A nanobody against a transposase IS200-like protein

The surface this nanobody covered was mostly helical, a patch of aromatic and other nonpolar side chains flanked by acidic ones. It belongs to a transposase IS200-like domain-containing protein from an Ignavibacteria bacterium. Every structure here was modelled, and every verdict on binding is a prediction from those models, not a measurement.

Target sequence: MTTRKLQPNTNTFYFITFTCYEWISLFEITNLYNYIYECFDHLELQRIYNCGYVIMPNHLHMLVYMAHTERTINKIIGESKRFMAYEIVNRLKKLSRFDLLNVLGESVTQHERRRSTMYLDHRKTLKK

Starting nanobody: QVQLQESGGGLEQPGGSLRLSCATSGVNFDDFILGWYRQAPGKQRELVATFLGGTPASYADFVEGRFTISRDNAKNTVYLQMNGLRPEDTAVYYCHARPLRGRPSDGYDYWGQGTQVTVSS

Backbone model:
């Protein structure tokens, strides 16, 4: 048996939180819950296995195990954030919620110098 | 019955391009995560690109912007456009479909037979 380091990028646990911009209940407003489960399915393809989660109207907590892969957790979670943001925008358009699209558009302009997907934020921690 | 069939592989020079196609039947694209994997001799099969819902979702780091996954719903076909080919891209490429949870087609992942891509001078 090899002893794995508790700091490696892979073969370890992460506690991840996604938070909606300004705590707006975007998950509830867009009824995004089914899509979030599909994002969990997509994470499994990338060898990130959900160990537990809480989905709230405006944020998501999850504990995941990341098996060995050539990709970094930051890249994978960043991609998940991007396609969730895309789906939120798509649903807001179908709901004709242009008031919220304007609010989110203003946040994108303010964050253009820093991030590409700014109406979802995330944090991660290593866990043993 | 779900069926996936790849085509478009072949021999190419470094820097060249190939377009892989995956013809599907029995697949409603919105019920699946669609993707491409590759396997080089002596290596494990590895994810290349995925498509979730109406959007390309993920690319492996080694793609480095050179490949593009797409789909044509009218033709029931998934594509992988491969540009800037390198010798390390040499592998059998497989089309893949995984049912999303709660969809009518559950159970197993579906794989095509593979198409060989060889990049050498």
């Amino acid at each position: 048996m090899t002893t794995r380091k508790l700091q490696p990028n892979t073969n370890t646990f992460y506690f991840i939180t996604f938070t909606c911009y300004e705590w707006i209940s975007l998950f509830e407003i867009t009824n995004l819950y089914n899509y979030i489960y599909e994002c969990f399915d997509h994470l499994e393809l990338q060898r990130i296995y959900n160990c537990g989660y809480v989905i709230m109207p405006n944020h998501l907590h999850m504990l995941v195990y990341m098996a060995h892969t050539e990709r970094t957790i930051n890249k994978i979670i960043g991609e998940s954030k991007r396609f969730m943001a895309y789906e939120i925008v798509n649903r807001l358009k179908k709901l004709s919620r242009f008031d919220l699209l304007n609010v989110l558009g203003e946040s994108v302009t303010q964050h253009e110098r820093r991030r590409s997907t700014m109406y979802l934020d995330h944090r991660k921690t290593l866990k043993k | 019955q779900v069926q996936l069939q790849e085509s478009g592989g072949g021999l190419e020079q470094p820097g060249g391009s190939l377009r892989l196609s995956c013809a599907t039947s029995g697949v409603n694209f919105d019920d699946f995560i669609l993707g491409w994997y590759r396997q080089a001799p002596g290596k494990q099969r590895e994810l290349v690109a995925t498509f979730l819902g109406g959007t390309p979702a993920s690319y492996a780091d080694f793609v480095e912007g050179r490949f593009t996954i797409s789909r044509d719903n009218a033709k029931n076909t998934v594509y992988l456009q491969m540009n800037g080919l390198r010798p390390e891209d040499t592998a059998v490429y497989y089309c893949h479909a995984r049912p999303l949870r709660g969809r009518p087609s559950d159970g197993y992942d579906y794989w095509g037979q593979g198409t060989q891509v060889t990049v050498s001078s």

Residues are numbered sequentially along each chain, not by an antibody scheme. In the starting model, the binder's CDR2 loop rested Leu52 against target Tyr35, Glu38, Cys39, His42 and Phe83, while binder Thr50 hydrogen-bonded to His42. Ile33 in CDR1 lay against target Asp41, His42 and Leu45. In CDR3, Arg101 and Arg103 formed salt bridges with target Asp41 and Glu38, respectively. Each variant was made from the working design, the best so far, and compared with it. Substitutions always refer to the binder.

1. Here's what Leu52Pro did in the model: it sharply lowered predicted affinity. The variant found no reliable binding position. Proline probably could not fill leucine's space between target Tyr35, His42 and Phe83, and may also have bent CDR2. Leucine stayed.

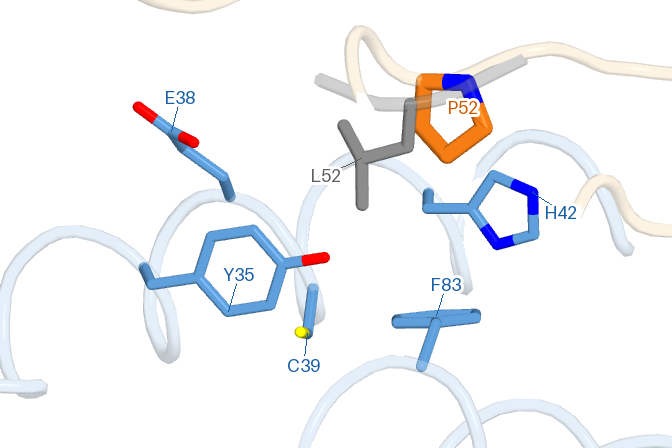
Leu52Pro laid onto the earlier pose by target Tyr35, His42 and Phe83, with the old side chain gray, the new one orange and target residues blue. Each close-up shows one of several predicted models, with close polar atoms joined by dashes; the text goes by what most predictions agree on, which may be fewer bonds.

2. For the variant with Ile33Thr, Leu52Arg, Ala57Tyr and Arg101Lys, the predicted verdict was a badly impaired binder. The complex could not be modelled with confidence. Putting a charge into Leu52's largely nonpolar site was a plausible cause, as was shrinking Ile33 beside target Leu45, but the effects could not be separated. None was kept.

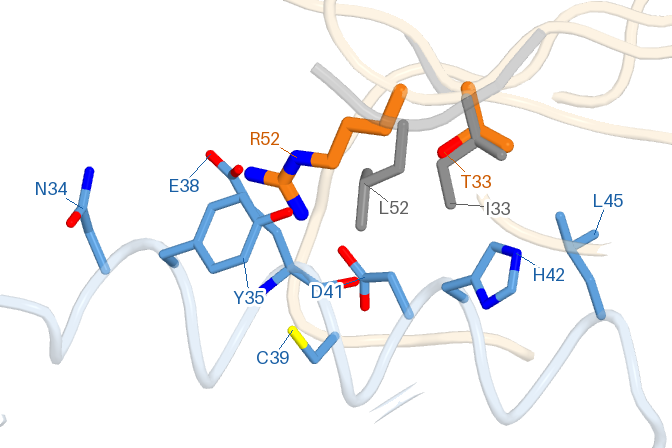
Leu52Arg and Ile33Thr overlaid on the earlier pose, near target Tyr35, His42 and Leu45.

3. Together, Ile33Phe, Tyr59Arg and Arg98Lys were predicted to disfavor binding. Phe33 and Lys98 kept their predecessors' contacts, but Arg59 pressed against target Arg71, where like charges may have repelled. Binder Thr50 lost its hydrogen bond to target His42, and Ser58 lost those to Gln46 and Arg71. New framework contacts with target Leu45 and Gln46 apparently did not compensate, and the variant was dropped.

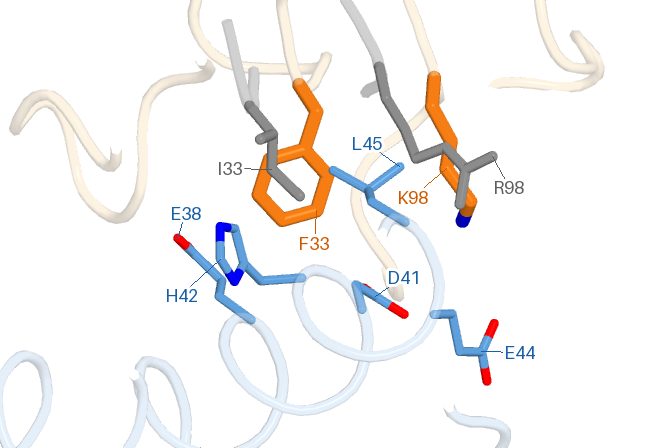
Ile33Phe and Arg98Lys beside target Asp41, His42 and Leu45.

4. Thr55Arg, Pro56Phe and Leu100Phe, compared with the working design, were predicted to enhance affinity. Threonine had only grazed target Tyr86, whereas Arg55 reached a salt bridge with Glu87. Proline had made no lasting contact, whereas Phe56 settled against target Tyr35, Phe83 and Tyr86, an aromatic cluster well suited to another ring. Phe100 lay on target Glu38 and Asp41 as leucine had, and Leu52 slipped off Cys39. The new CDR2 contacts offered the likeliest explanation, though no substitution was tested alone. This became the working design.

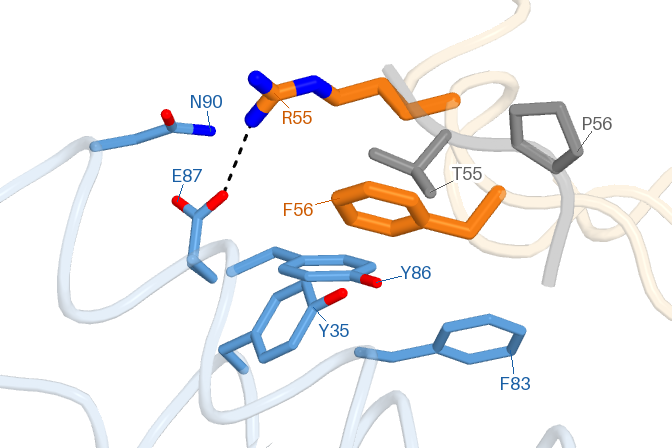
Pro56Phe and Thr55Arg with target Tyr35, Phe83, Tyr86 and Glu87.

5. Here's what Leu52Met, Phe56Trp, Arg98His and Phe100Trp did: they cut predicted affinity steeply. No dependable pose emerged. The larger rings may have crowded the interface, or histidine may have been a poor stand-in for Arg98 against target Leu45. The working design stood.

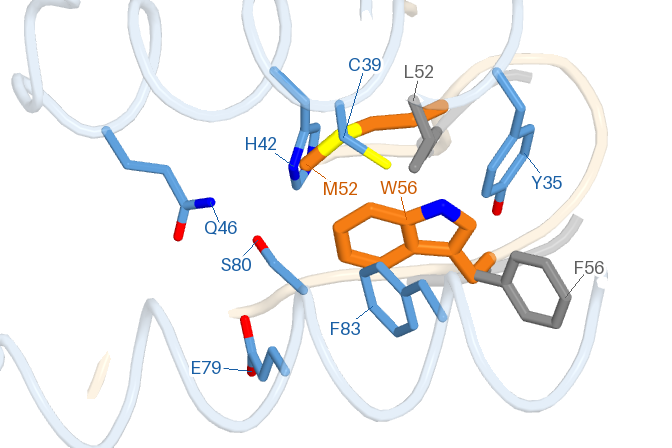
Leu52Met and Phe56Trp superimposed on the earlier pose, near target Tyr35, His42 and Phe83.

6. For the Leu52Trp variant, the predicted verdict was an improved binder. Tryptophan kept leucine's contacts with target Tyr35, Glu38, His42 and Phe83, regained Cys39 and added a hydrogen bond to His42. That bond did not persist in later models, so fuller packing by the broad indole ring seemed the better explanation. Trp52 was carried forward.

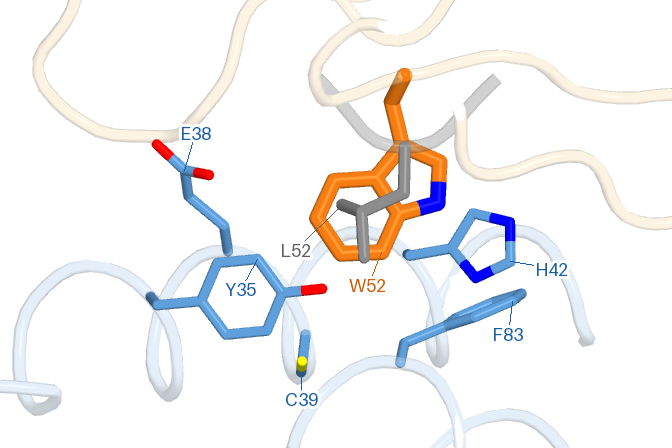
Leu52Trp among target Tyr35, Glu38, Cys39, His42 and Phe83.

7. Arg55Val, Ala57Thr and Arg98Glu were predicted to strongly disfavor binding. The model could not place this variant reliably. In the working design, Arg55 now hydrogen-bonded to target Tyr86, and Arg98 formed a salt bridge with Glu44. Valine's side chain cannot hydrogen-bond, and glutamate would have set one acid against another. Ala57 had only brushed target Phe83. The set was discarded.

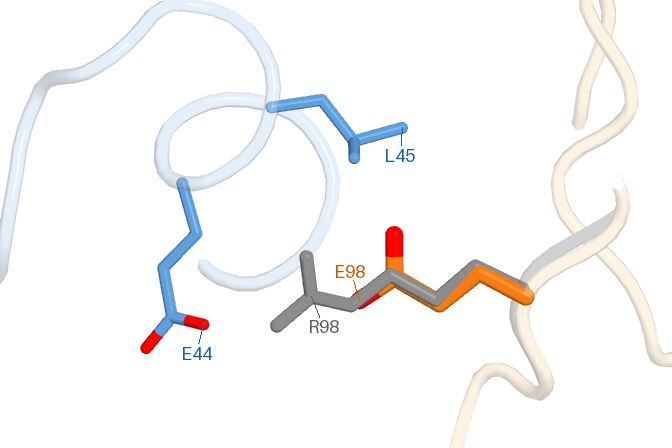
Arg98Glu laid onto the earlier pose beside target Glu44 and Leu45.

8. Pro99Leu, Gly102Ile, Pro104Ser and Ser105Gly, compared with the working design, were predicted to enhance affinity. Direct contacts explained little: none of the old residues had steadily touched the target, and of the new ones only Ile102 grazed Asn34 and Tyr37. Binder Arg98, however, gained a salt bridge to target Asp41. Replacing prolines and moving a glycine may have let CDR3 settle differently. All four entered the working design.

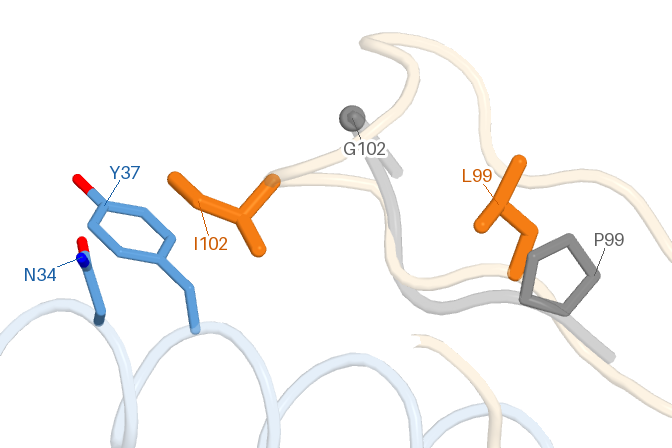
Gly102Ile and Pro99Leu, with target Asn34 and Tyr37.

9. Here's what Arg98Ile did on its own: it greatly lowered predicted affinity. No trustworthy pose remained. Arginine had paired with target Asp41 and Glu44 while lying against Leu45. Isoleucine offered nonpolar bulk without the reach or charge, which suggested that packing alone was not enough here. Arg98 stayed.

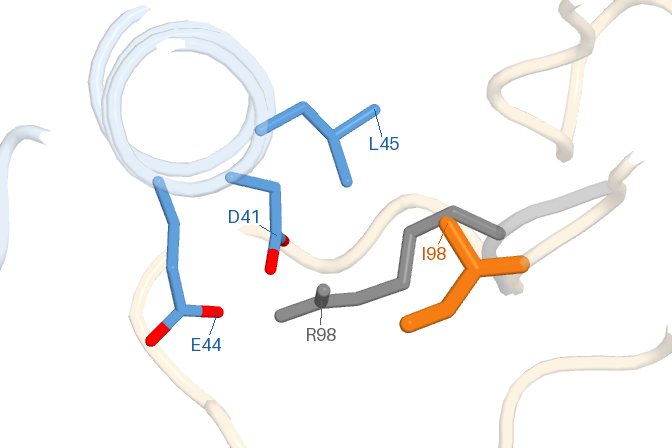
Arg98Ile overlaid on the earlier pose at target Asp41, Glu44 and Leu45.

10. For the variant with Phe56Ala, Ser58Gly and Arg98Ala, the predicted verdict was an impaired binder. The nanobody adopted a different pose. Ala56 made no steady contact, while Gly58 skimmed target Asn102 and Ala98 skimmed target Arg97 and Asp99. Removing the aromatic packing, Ser58's hydrogen bond to target Glu79 and Arg98's salt bridges probably left too little to hold the original position. It was not kept.

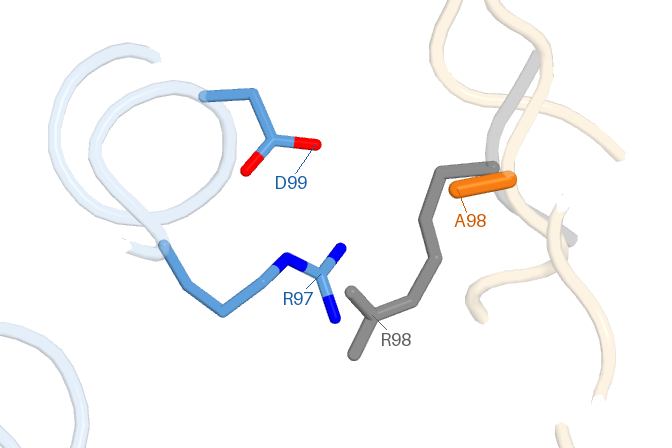
Arg98Ala near target Arg97 and Asp99, with the old binder laid onto the new pose.

11. Trp52Phe, Phe100Leu and Arg101Gly were predicted to disfavor binding. Phe52 touched the same residues as tryptophan, but Leu100 lost target Asp41. Gly101 kept the backbone hydrogen bond to Asp41 while giving up arginine's salt bridges to Asp41 and Glu44. Binder Arg98 also let go of Asp41, and Phe56 of Tyr35. A looser hold on the acidic patch was a likely cause, and the working design remained.

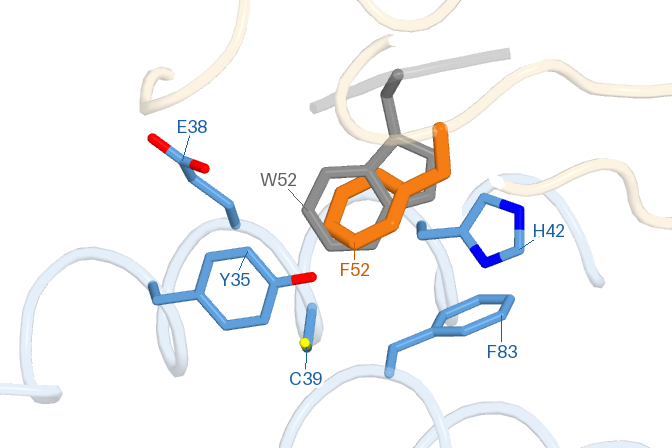
Trp52Phe against target Tyr35, His42 and Phe83.

12. Trp52Thr, Tyr59Glu and Phe100Gly, compared with the working design, were predicted to reduce affinity severely. The pose became uncertain. Threonine and glycine stripped away the rings that had covered target Tyr35, Glu38, Asp41 and His42. Glu59 might have suited nearby target Arg71, but any benefit was hidden. The variant was set aside.

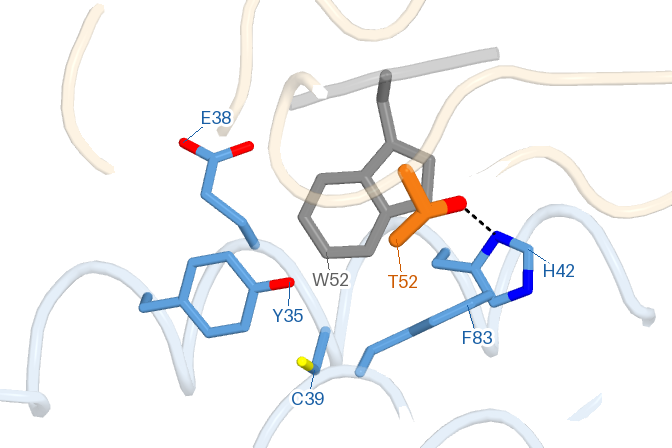
Trp52Thr with target Tyr35, Glu38, His42 and Phe83.

13. Here's what Ile33Thr, Arg55Ser and Phe100Pro did: they lowered predicted affinity by a wide margin. Thr33 lost target Asp41 and His42 and only brushed Leu45, Ser55 no longer reached Tyr86, and Pro100 kept Asp41 but lost Glu38. Binder Trp52 shifted from target Tyr35 and Glu38 toward Ser80, and Thr50 lost its hydrogen bond to His42. The smaller side chains seemed to unseat their neighbors too. None was retained.

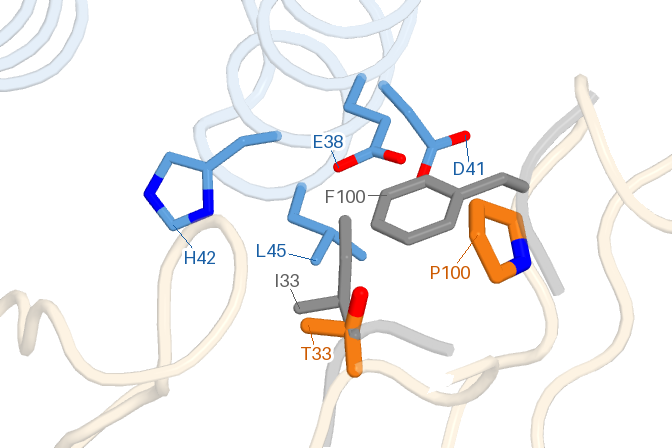
Ile33Thr and Phe100Pro beside target Glu38, Asp41, His42 and Leu45.

14. For the variant with Ile33Trp, Ser58Asp and Arg101Tyr, the predicted verdict was a heavily impaired binder. No convincing complex was obtained. Aspartate would have faced target Glu79, serine's former hydrogen-bond partner, and tyrosine could not replace Arg101's salt bridges. Tryptophan may also have been too bulky beside target His42. The working design was unchanged.

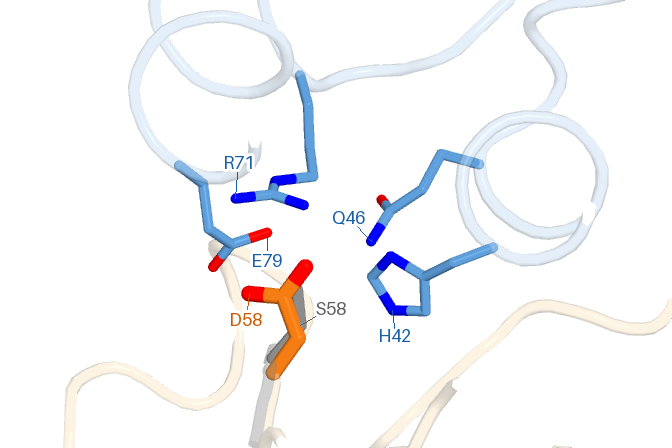
Ser58Asp superimposed on the earlier pose, near target Arg71 and Glu79.

15. Phe32Tyr, Trp52Leu, Phe100Leu and Asp106Arg were predicted to disfavor binding. Positions 32 and 106 made no stable target contact before or after, and both leucines touched the same residues as the rings they replaced. Binder Thr50 lost its packing on target His42, and Arg101 its packing on Asp41. The result fitted the earlier preference for tryptophan at 52, though it did not isolate it. The variant was dropped.

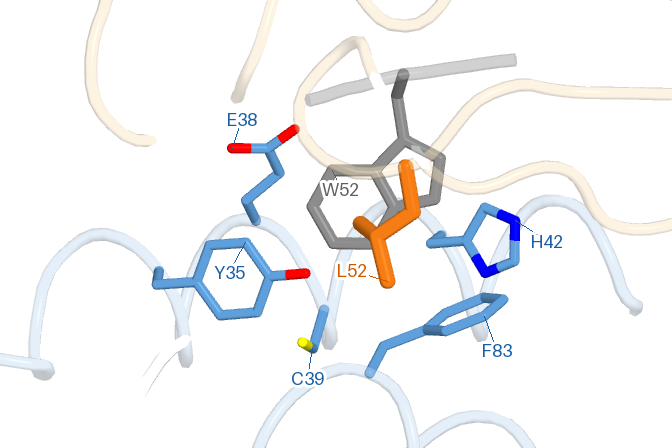
Trp52Leu among target Tyr35, Cys39, His42 and Phe83.

The best design overall was variant 8, carrying Leu52Trp, Thr55Arg, Pro56Phe, Pro99Leu, Leu100Phe, Gly102Ile, Pro104Ser and Ser105Gly. It was predicted to bind far better than the starting nanobody, with a confidently modelled interface.

Final nanobody: QVQLQESGGGLEQPGGSLRLSCATSGVNFDDFILGWYRQAPGKQRELVATFWGGRFASYADFVEGRFTISRDNAKNTVYLQMNGLRPEDTAVYYCHARLFRIRSGDGYDYWGQGTQVTVSS

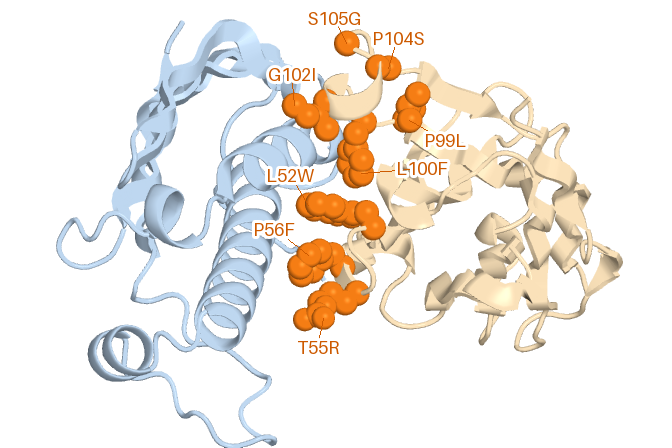
The whole final complex, with the target pale blue, the binder pale orange and side chains that differ from the start as orange spheres.

Against this target, the predictions favored aromatic bulk in CDR2 and positive charge in CDR3. Single substitutions gave the firmest evidence: tryptophan at binder position 52, against target Tyr35, His42 and Phe83, and arginine at 98, facing Asp41 and Glu44. Grouped substitutions gave more tentative support to Phe56 on the aromatic cluster, Arg55 by Tyr86, and Phe100 and Arg101 over the acidic patch. Binder Ile33 supplied nonpolar packing on target Leu45, Thr50 and Ser58 hydrogen-bonded to His42 and Glu79, respectively, and Asp61 paired with Arg71 and Lys75. The predictions argued against proline at 52 and isoleucine at 98 and, less directly, against shrinking the main packing residues or placing like charges opposite target Glu44, Arg71 or Glu79.